# Antibody variants against a bacterial mRNA interferase

Target, mRNA interferase: MELNRGDIVIVNLYPKKGDEVGKIRPAVIISGNDENSILDTVILLPFSTDLLDDMFPYRLRIEKRDNLKENSDILINQIRTLSKTRIKEKIAKLSNEEYDLVIQALCKNFQ

Starting antibody Fv, each chain numbered sequentially: VH: QVQLVQSGAEVKKPGASVKVSCKASGYTFPGFFLHWVRQAPGQGLEWMGYIFAEYYIVKYNEKFKGKATMTSDTSASTAYMELSSLRSDDTAVYYCARLVDETIEDSYWGQGTTVTVSS VL: DIVMTQSPSTLSASVGDRVTITCKASQSVSTTLAWYQQKPGKAPKLLISDISTLASGVPSRFSGSGSGTEFTLTISSLQPDDFATYFCQQDLFGTVTFGQGTKLEIK

Backbone model:
Amino acid sequence: MELNRGDIVIVNLYPKKGDEVGKIRPAVIISGNDENSILDTVILLPFSTDLLDDMFPYRLRIEKRDNLKENSDILINQIRTLSKTRIKEKIAKLSNEEYDLVIQALCKNFQ
Amino acid sequence: QVQLVQSGAEVKKPGASVKVSCKASGYTFPGFFLHWVRQAPGQGLEWMGYIFAEYYIVKYNEKFKGKATMTSDTSASTAYMELSSLRSDDTAVYYCARLVDETIEDSYWGQGTTVTVSS
Amino acid sequence: DIVMTQSPSTLSASVGDRVTITCKASQSVSTTLAWYQQKPGKAPKLLISDISTLASGVPSRFSGSGSGTEFTLTISSLQPDDFATYFCQQDLFGTVTFGQGTKLEIK
């Protein structure tokens, strides 16, 4: 599976061999395409459909599109590095403008 | 206990459609992938796709796009698979299942629903 | 798509025999390679997950091994209850593929 920055994917965020129920949710790949092609991991930000207004730069609202069926908040402060094998399907994609806003918001959280 | 209980056997004529149900219990149905697998008489297992109800995600094996439609009713903890424009080579047992993956160490299968397509 | 090829397609054996079934992937797959047993008229039953992890209640005569593209299911001392059809499964990137099956018959 080819994985590109700004791809919205369905991903398994649970531990592999737990007694706990797994948590599966949409997320956006924020790692660059050179890294995505070379490494076994990607860096991503999970989504929430529990929408909270006025939470920038901790959340960024995106509208439903393609196979992402609900409006979602990107959880900017919940950065994760995961094995590519945790990714189940590409379901949508950010525009370049939206990707740039995500990166802007992420950088703002480190300032 | 995790259980998947499917609707009963169906006999259909070519060109008709059929809708198979799979009622889940013993777990939080929308939070797990529910897979559909078919087995034609004397044949192996064929993965048809999955539904993930929490986010309305459906993934089809390309072979079954346009043939199968997977839906769910979360309030009833029930998944559905509809087969359209039935042909005799759609005759098979259709299973719903929670399959193993990187977080699921066990599998749970419905009892199977036999769909027979004959003139 | 990843193709899973099992060998042999049919295996004749006697009680007490050691049998080995091979599953070959068309490309390297993740560690979620599984083995199922199916008896006529029944849904498949999980034997092994994650290449080598025995499922609950599965006898220790069953074992799994392998890596990359080649995986094996071994039954160390065949019992009458073991005559069935066996399938491997992979699920890389959420696309599930089964091997075509190996029918284990009594000799």

All structures and binding outcomes here are computed predictions, not assay results.

## 1. Light S30N

Should light S30N bind worse than the starting template?

Result: No, predicted binding is about the same. Light S30 rests against target T85, whereas asparagine only grazes it. The larger polar side chain offers no evident benefit, so serine stays.

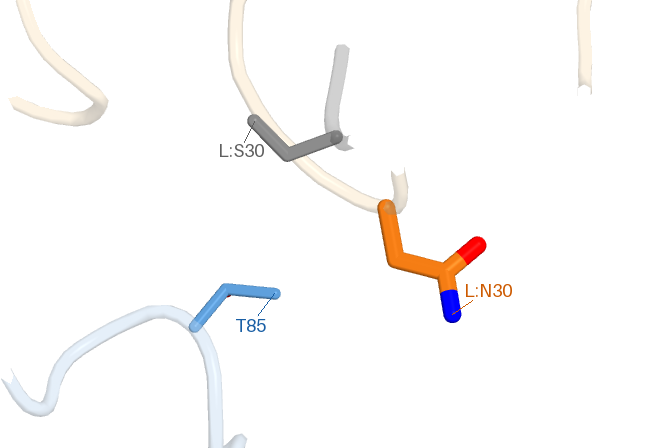
Light S30N near target T85, with the old side chain gray, the new one orange and the target blue. Here and below, any dashes link polar atoms that lie close in one sampled model; a bond that most other predictions lack is treated as absent in the text.

## 2. Heavy T103V

Does binding rise after heavy T103V?

Result: No, it is predicted to stay flat. Valine keeps threonine's branched shape and its packing against target N12 and Y14, but loses the hydrogen bond to N12. That bond apparently contributes little. The template is unchanged.

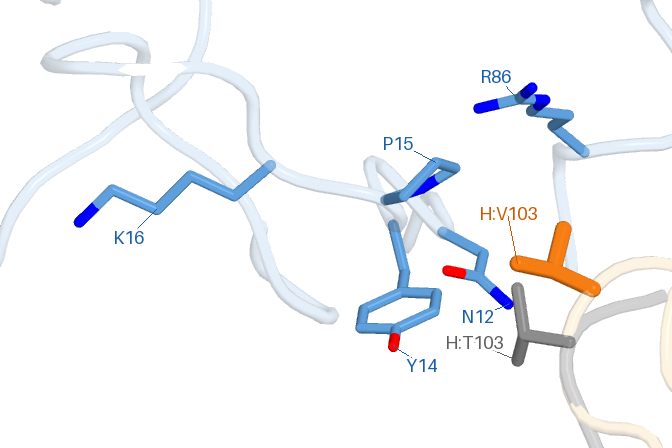
Heavy T103V beside target N12 and Y14.

## 3. Heavy F52R

With heavy F52R, does the binder become less sticky?

Result: No, it is modelled as about equally sticky. Arginine, like phenylalanine, lies against target I24. Elsewhere, heavy T28 reaches target V21, while target D19 gains packing from heavy F32 and a salt bridge from heavy R98. Heavy T103 releases target N12, perhaps offsetting these gains. Phenylalanine stays.

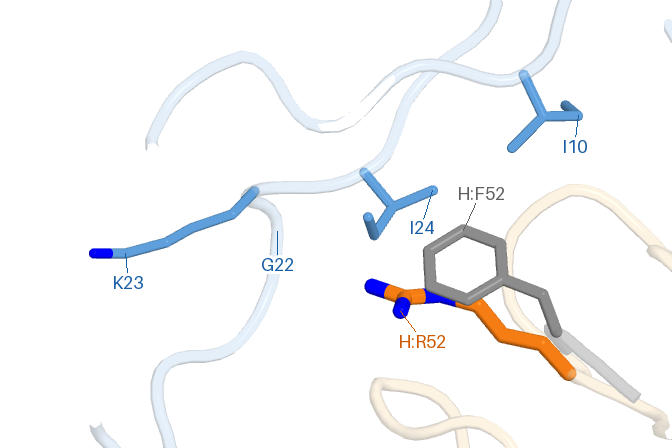
Heavy F52R with target I10, G22, K23 and I24.

## 4. Heavy T103G

Would heavy T103G be worth keeping?

Result: Yes, predicted binding improves, and this mutant becomes the template. Glycine gives up threonine's contacts with target N12 and only brushes Y14, but its CDR-H3 neighbours compensate. Heavy D101 and the backbone of heavy E102 gain hydrogen bonds to target N12, and D101 takes over E102's salt bridge to target K88. Removing the side chain probably lets the loop settle more favorably.

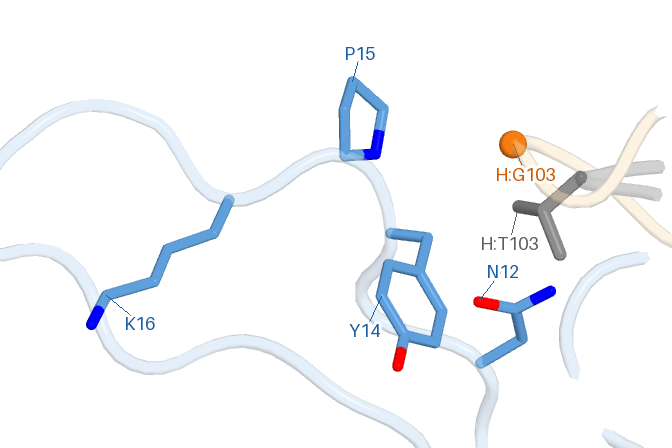
Heavy T103G near target N12, Y14, P15 and K16.

## 5. Heavy Y56E

Should heavy Y56E bind worse than the template?

Result: No, the prediction is about the same. This CDR-H2 tyrosine lies against target K69 and E70. Glutamate only skims K69, forming no salt bridge despite its opposite charge, and heavy Y55 loses contact with target R25. The change is set aside.

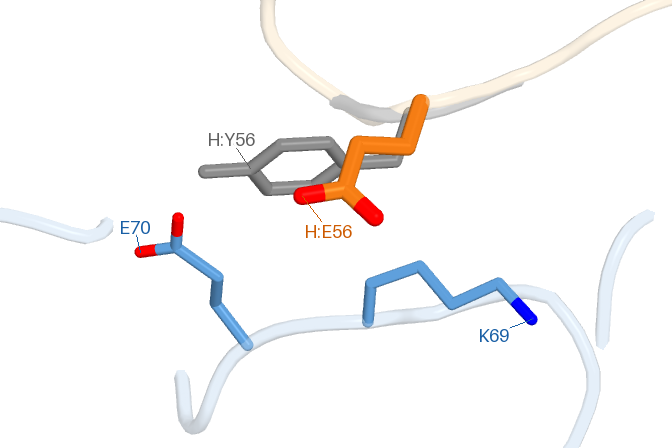
Heavy Y56E beside target K69 and E70.

## 6. Heavy Y56V

Does heavy Y56V raise binding?

Result: No, computed binding stays level. The shorter valine hardly reaches target K69 and loses E70, suggesting that the ring's packing there is dispensable. The template keeps tyrosine.

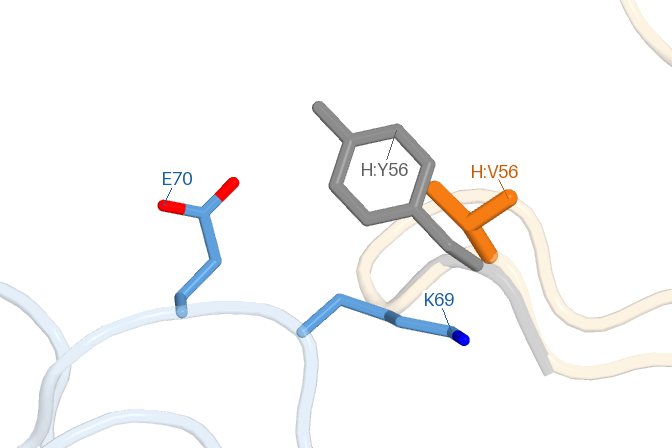
Heavy Y56V with target K69 and E70.

## 7. Heavy Y56D

Does heavy Y56D make the binder less sticky?

Result: No, it is predicted to be about as sticky. Aspartate trades packing against target K69 and E70 for a glancing contact with K69, and heavy Y55 again loses target R25. Tyrosine stays, though this position seems tolerant of both smaller size and negative charge.

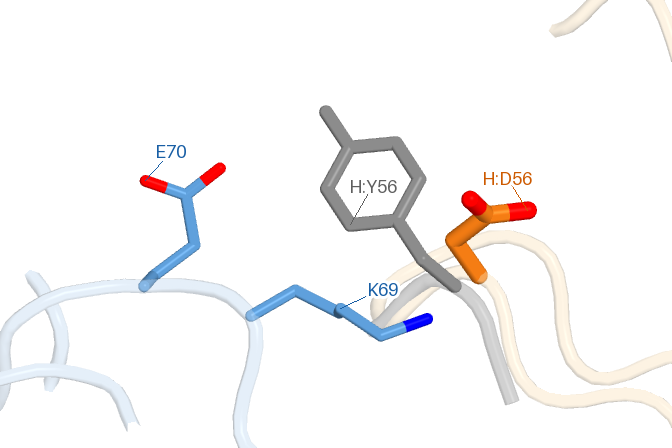
Heavy Y56D near target K69 and E70.

## 8. Heavy E102L

Is heavy E102L worth adopting?

Result: Not especially; predicted binding barely changes. Leucine loses glutamate's salt bridge to target R86 but still lies against that residue and keeps the backbone hydrogen bond to target N12. A new salt bridge between light D91 and target K88 may help compensate. Glutamate remains.

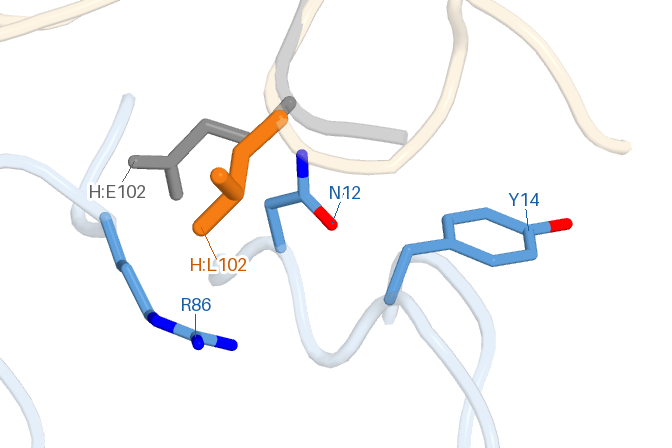
Heavy E102L with target N12, Y14 and R86.

## 9. Heavy I57L

Should heavy I57L bind worse than the template?

Result: No, it is expected to bind better, and the change is carried forward. Both side chains at this CDR-H2 position contact target I10, N67 and I91, so the contacts alone do not explain the gain. Leucine branches farther from the backbone and may fit this largely hydrophobic patch more comfortably.

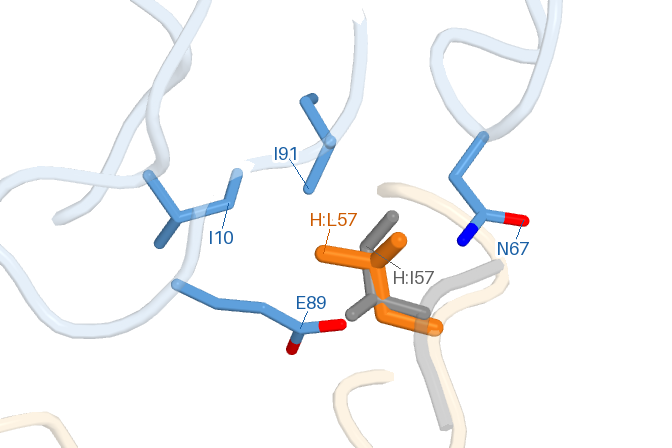
Heavy I57L beside target I10, N67 and I91.

## 10. Heavy Y55I

Does binding rise after heavy Y55I?

Result: No, it is predicted to fall. Tyrosine rests on target R25 and P26, whereas isoleucine meets target I10. Its neighbours suffer too: heavy L57 loses target I10, heavy Y56 loses target E70, and heavy Y50 loses its hydrogen bond to target E89. A new hydrogen bond from heavy E102 to target T85 is apparently insufficient compensation. The ring may help seat CDR-H2, and it stays.

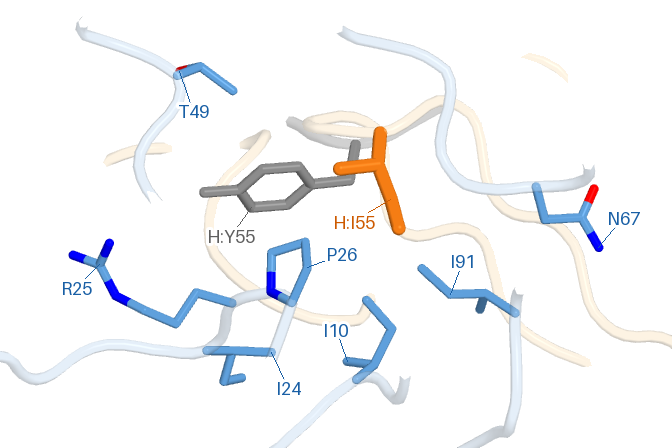
Heavy Y55I with target I10, R25 and P26.

## 11. Heavy E102W

With heavy E102W, does the binder become less sticky?

Result: No, modelled stickiness is about the same. In this template's model, glutamate makes only its backbone hydrogen bond to target N12. Tryptophan preserves that and adds packing against target R86. As with leucine, the backbone seems to matter more than the side chain. The template is unchanged.

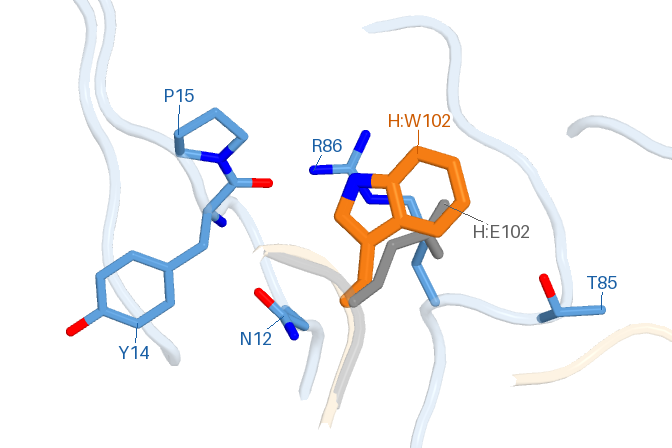
Heavy E102W near target N12, Y14 and R86.

## 12. Light S30L

Would light S30L be worth keeping?

Result: Yes, predicted binding improves, making this mutant the template. Serine by now only grazes target T85, while leucine packs against it. Light T32 also meets T85 as light L92 leaves it, and light F93 gains target L3 and I87. Since asparagine brings no benefit at this CDR-L1 position, nonpolar surface probably matters more than size alone.

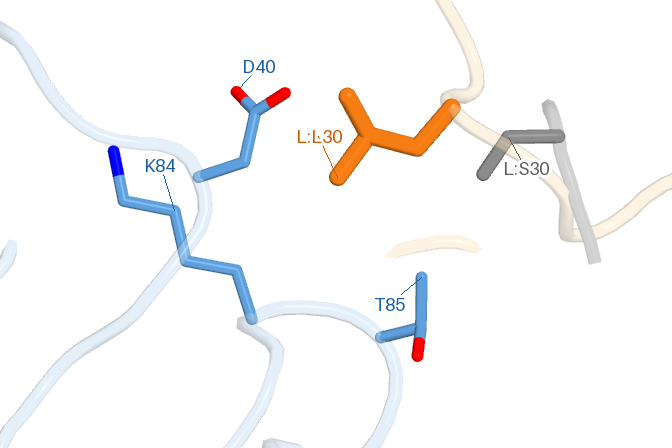
Light S30L beside target D40, K84 and T85.

## 13. Heavy F32V

Should heavy F32V bind worse than the template?

Result: Yes, predicted binding is worse, so phenylalanine stays. Its ring extends from CDR-H1 to target Y14, whereas valine makes no lasting target contact. Heavy I104 also loses Y14, suggesting that the ring supports a small hydrophobic cluster around this target tyrosine.

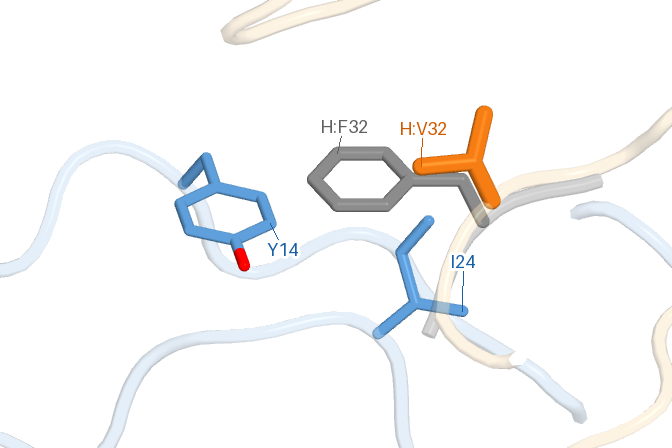
Heavy F32V with target Y14 and I24.

## 14. Heavy D101S

Does heavy D101S raise binding?

Result: No, computed binding falls. Serine retains a hydrogen bond to target N12, but replaces aspartate's salt bridge to target K88 with a hydrogen bond. A neutral hydroxyl is probably a poorer partner for lysine than a negative carboxylate. Aspartate stays.

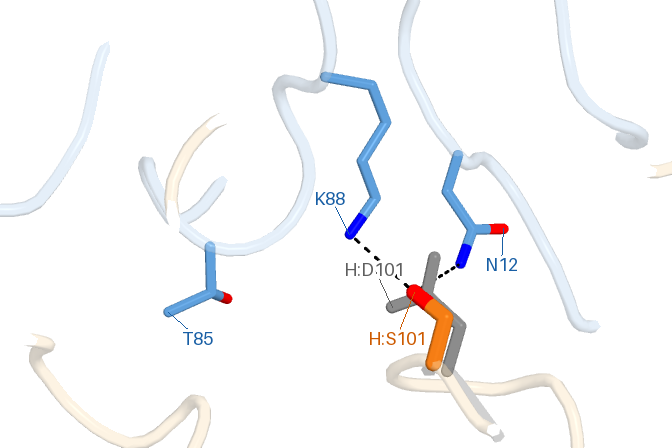
Heavy D101S near target N12, T85 and K88.

## 15. Heavy G103V

Does heavy G103V make the binder less sticky?

Result: Yes, it is predicted to be less sticky. Glycine only brushes target Y14 and P15, while valine packs against Y14. However, the heavy D101 salt bridge to target K88, the heavy E102 backbone bond to target N12 and the heavy I104 contact with target Y14 all disappear. Valine, like the similarly branched threonine, probably hinders the loop arrangement that glycine allows. Glycine stays.

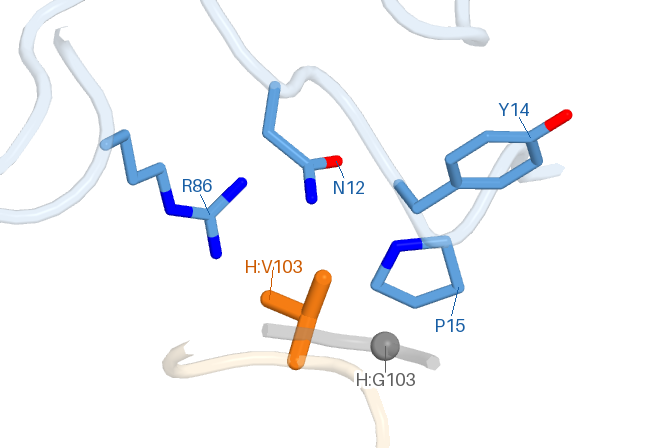
Heavy G103V with target N12, Y14 and P15.

## 16. Light T31N

Is light T31N worth adopting?

Result: Not especially; predicted binding hardly moves. Threonine and asparagine both merely graze target T85, and light L92 regains contact with it to no evident benefit. The template is retained.

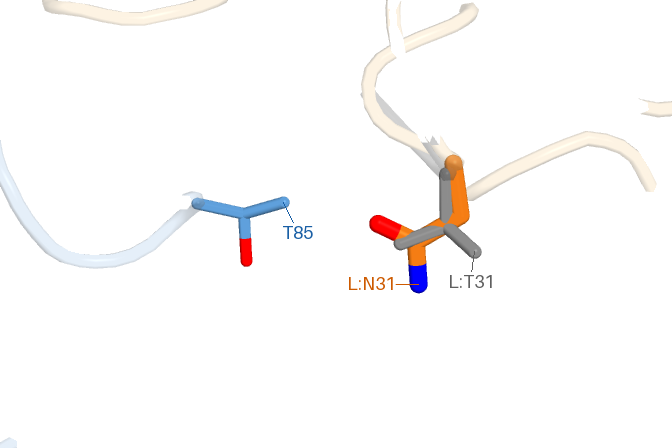
Light T31N beside target T85.

## What the predictions favor

The best design combines heavy T103G, heavy I57L and light S30L, and is predicted to bind far better than the start, with a confidently modelled interface.

Final sequence: VH: QVQLVQSGAEVKKPGASVKVSCKASGYTFPGFFLHWVRQAPGQGLEWMGYIFAEYYLVKYNEKFKGKATMTSDTSASTAYMELSSLRSDDTAVYYCARLVDEGIEDSYWGQGTTVTVSS VL: DIVMTQSPSTLSASVGDRVTITCKASQSVLTTLAWYQQKPGKAPKLLISDISTLASGVPSRFSGSGSGTEFTLTISSLQPDDFATYFCQQDLFGTVTFGQGTKLEIK

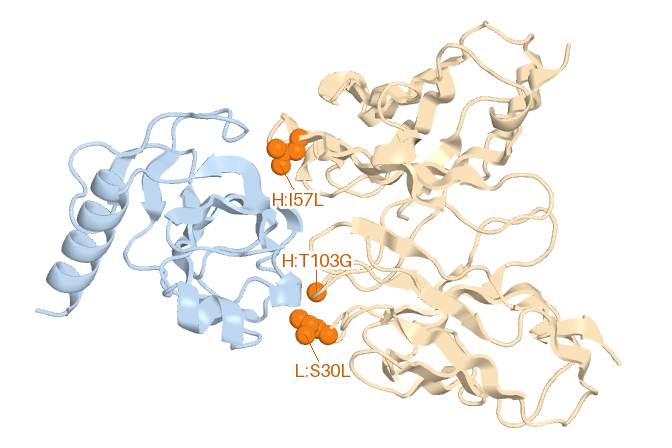
The whole final complex, with the target pale blue, the binder pale orange and side chains that differ from the start as orange spheres.

In CDR-H3, the predictions favor a negative charge at heavy 101 for target K88, a backbone hydrogen bond from heavy 102 to target N12, and glycine at heavy 103. Around that loop, they favor aromatic rings at heavy 32, against target Y14, and heavy 55, against target R25 and P26. Leucine suits both heavy 57, against target I10 and I91, and light 30, against target T85.

Heavy F33, Y50 and I104 and light T32 and F93 also contact the target, but no mutant tests them directly. Heavy 52, 56 and 102 and light 31 tolerate the replacements tried without predicted gain. The changes to avoid are swapping the rings at heavy 32 or 55 for smaller aliphatic groups, neutralizing heavy 101, and placing a branched side chain at heavy 103.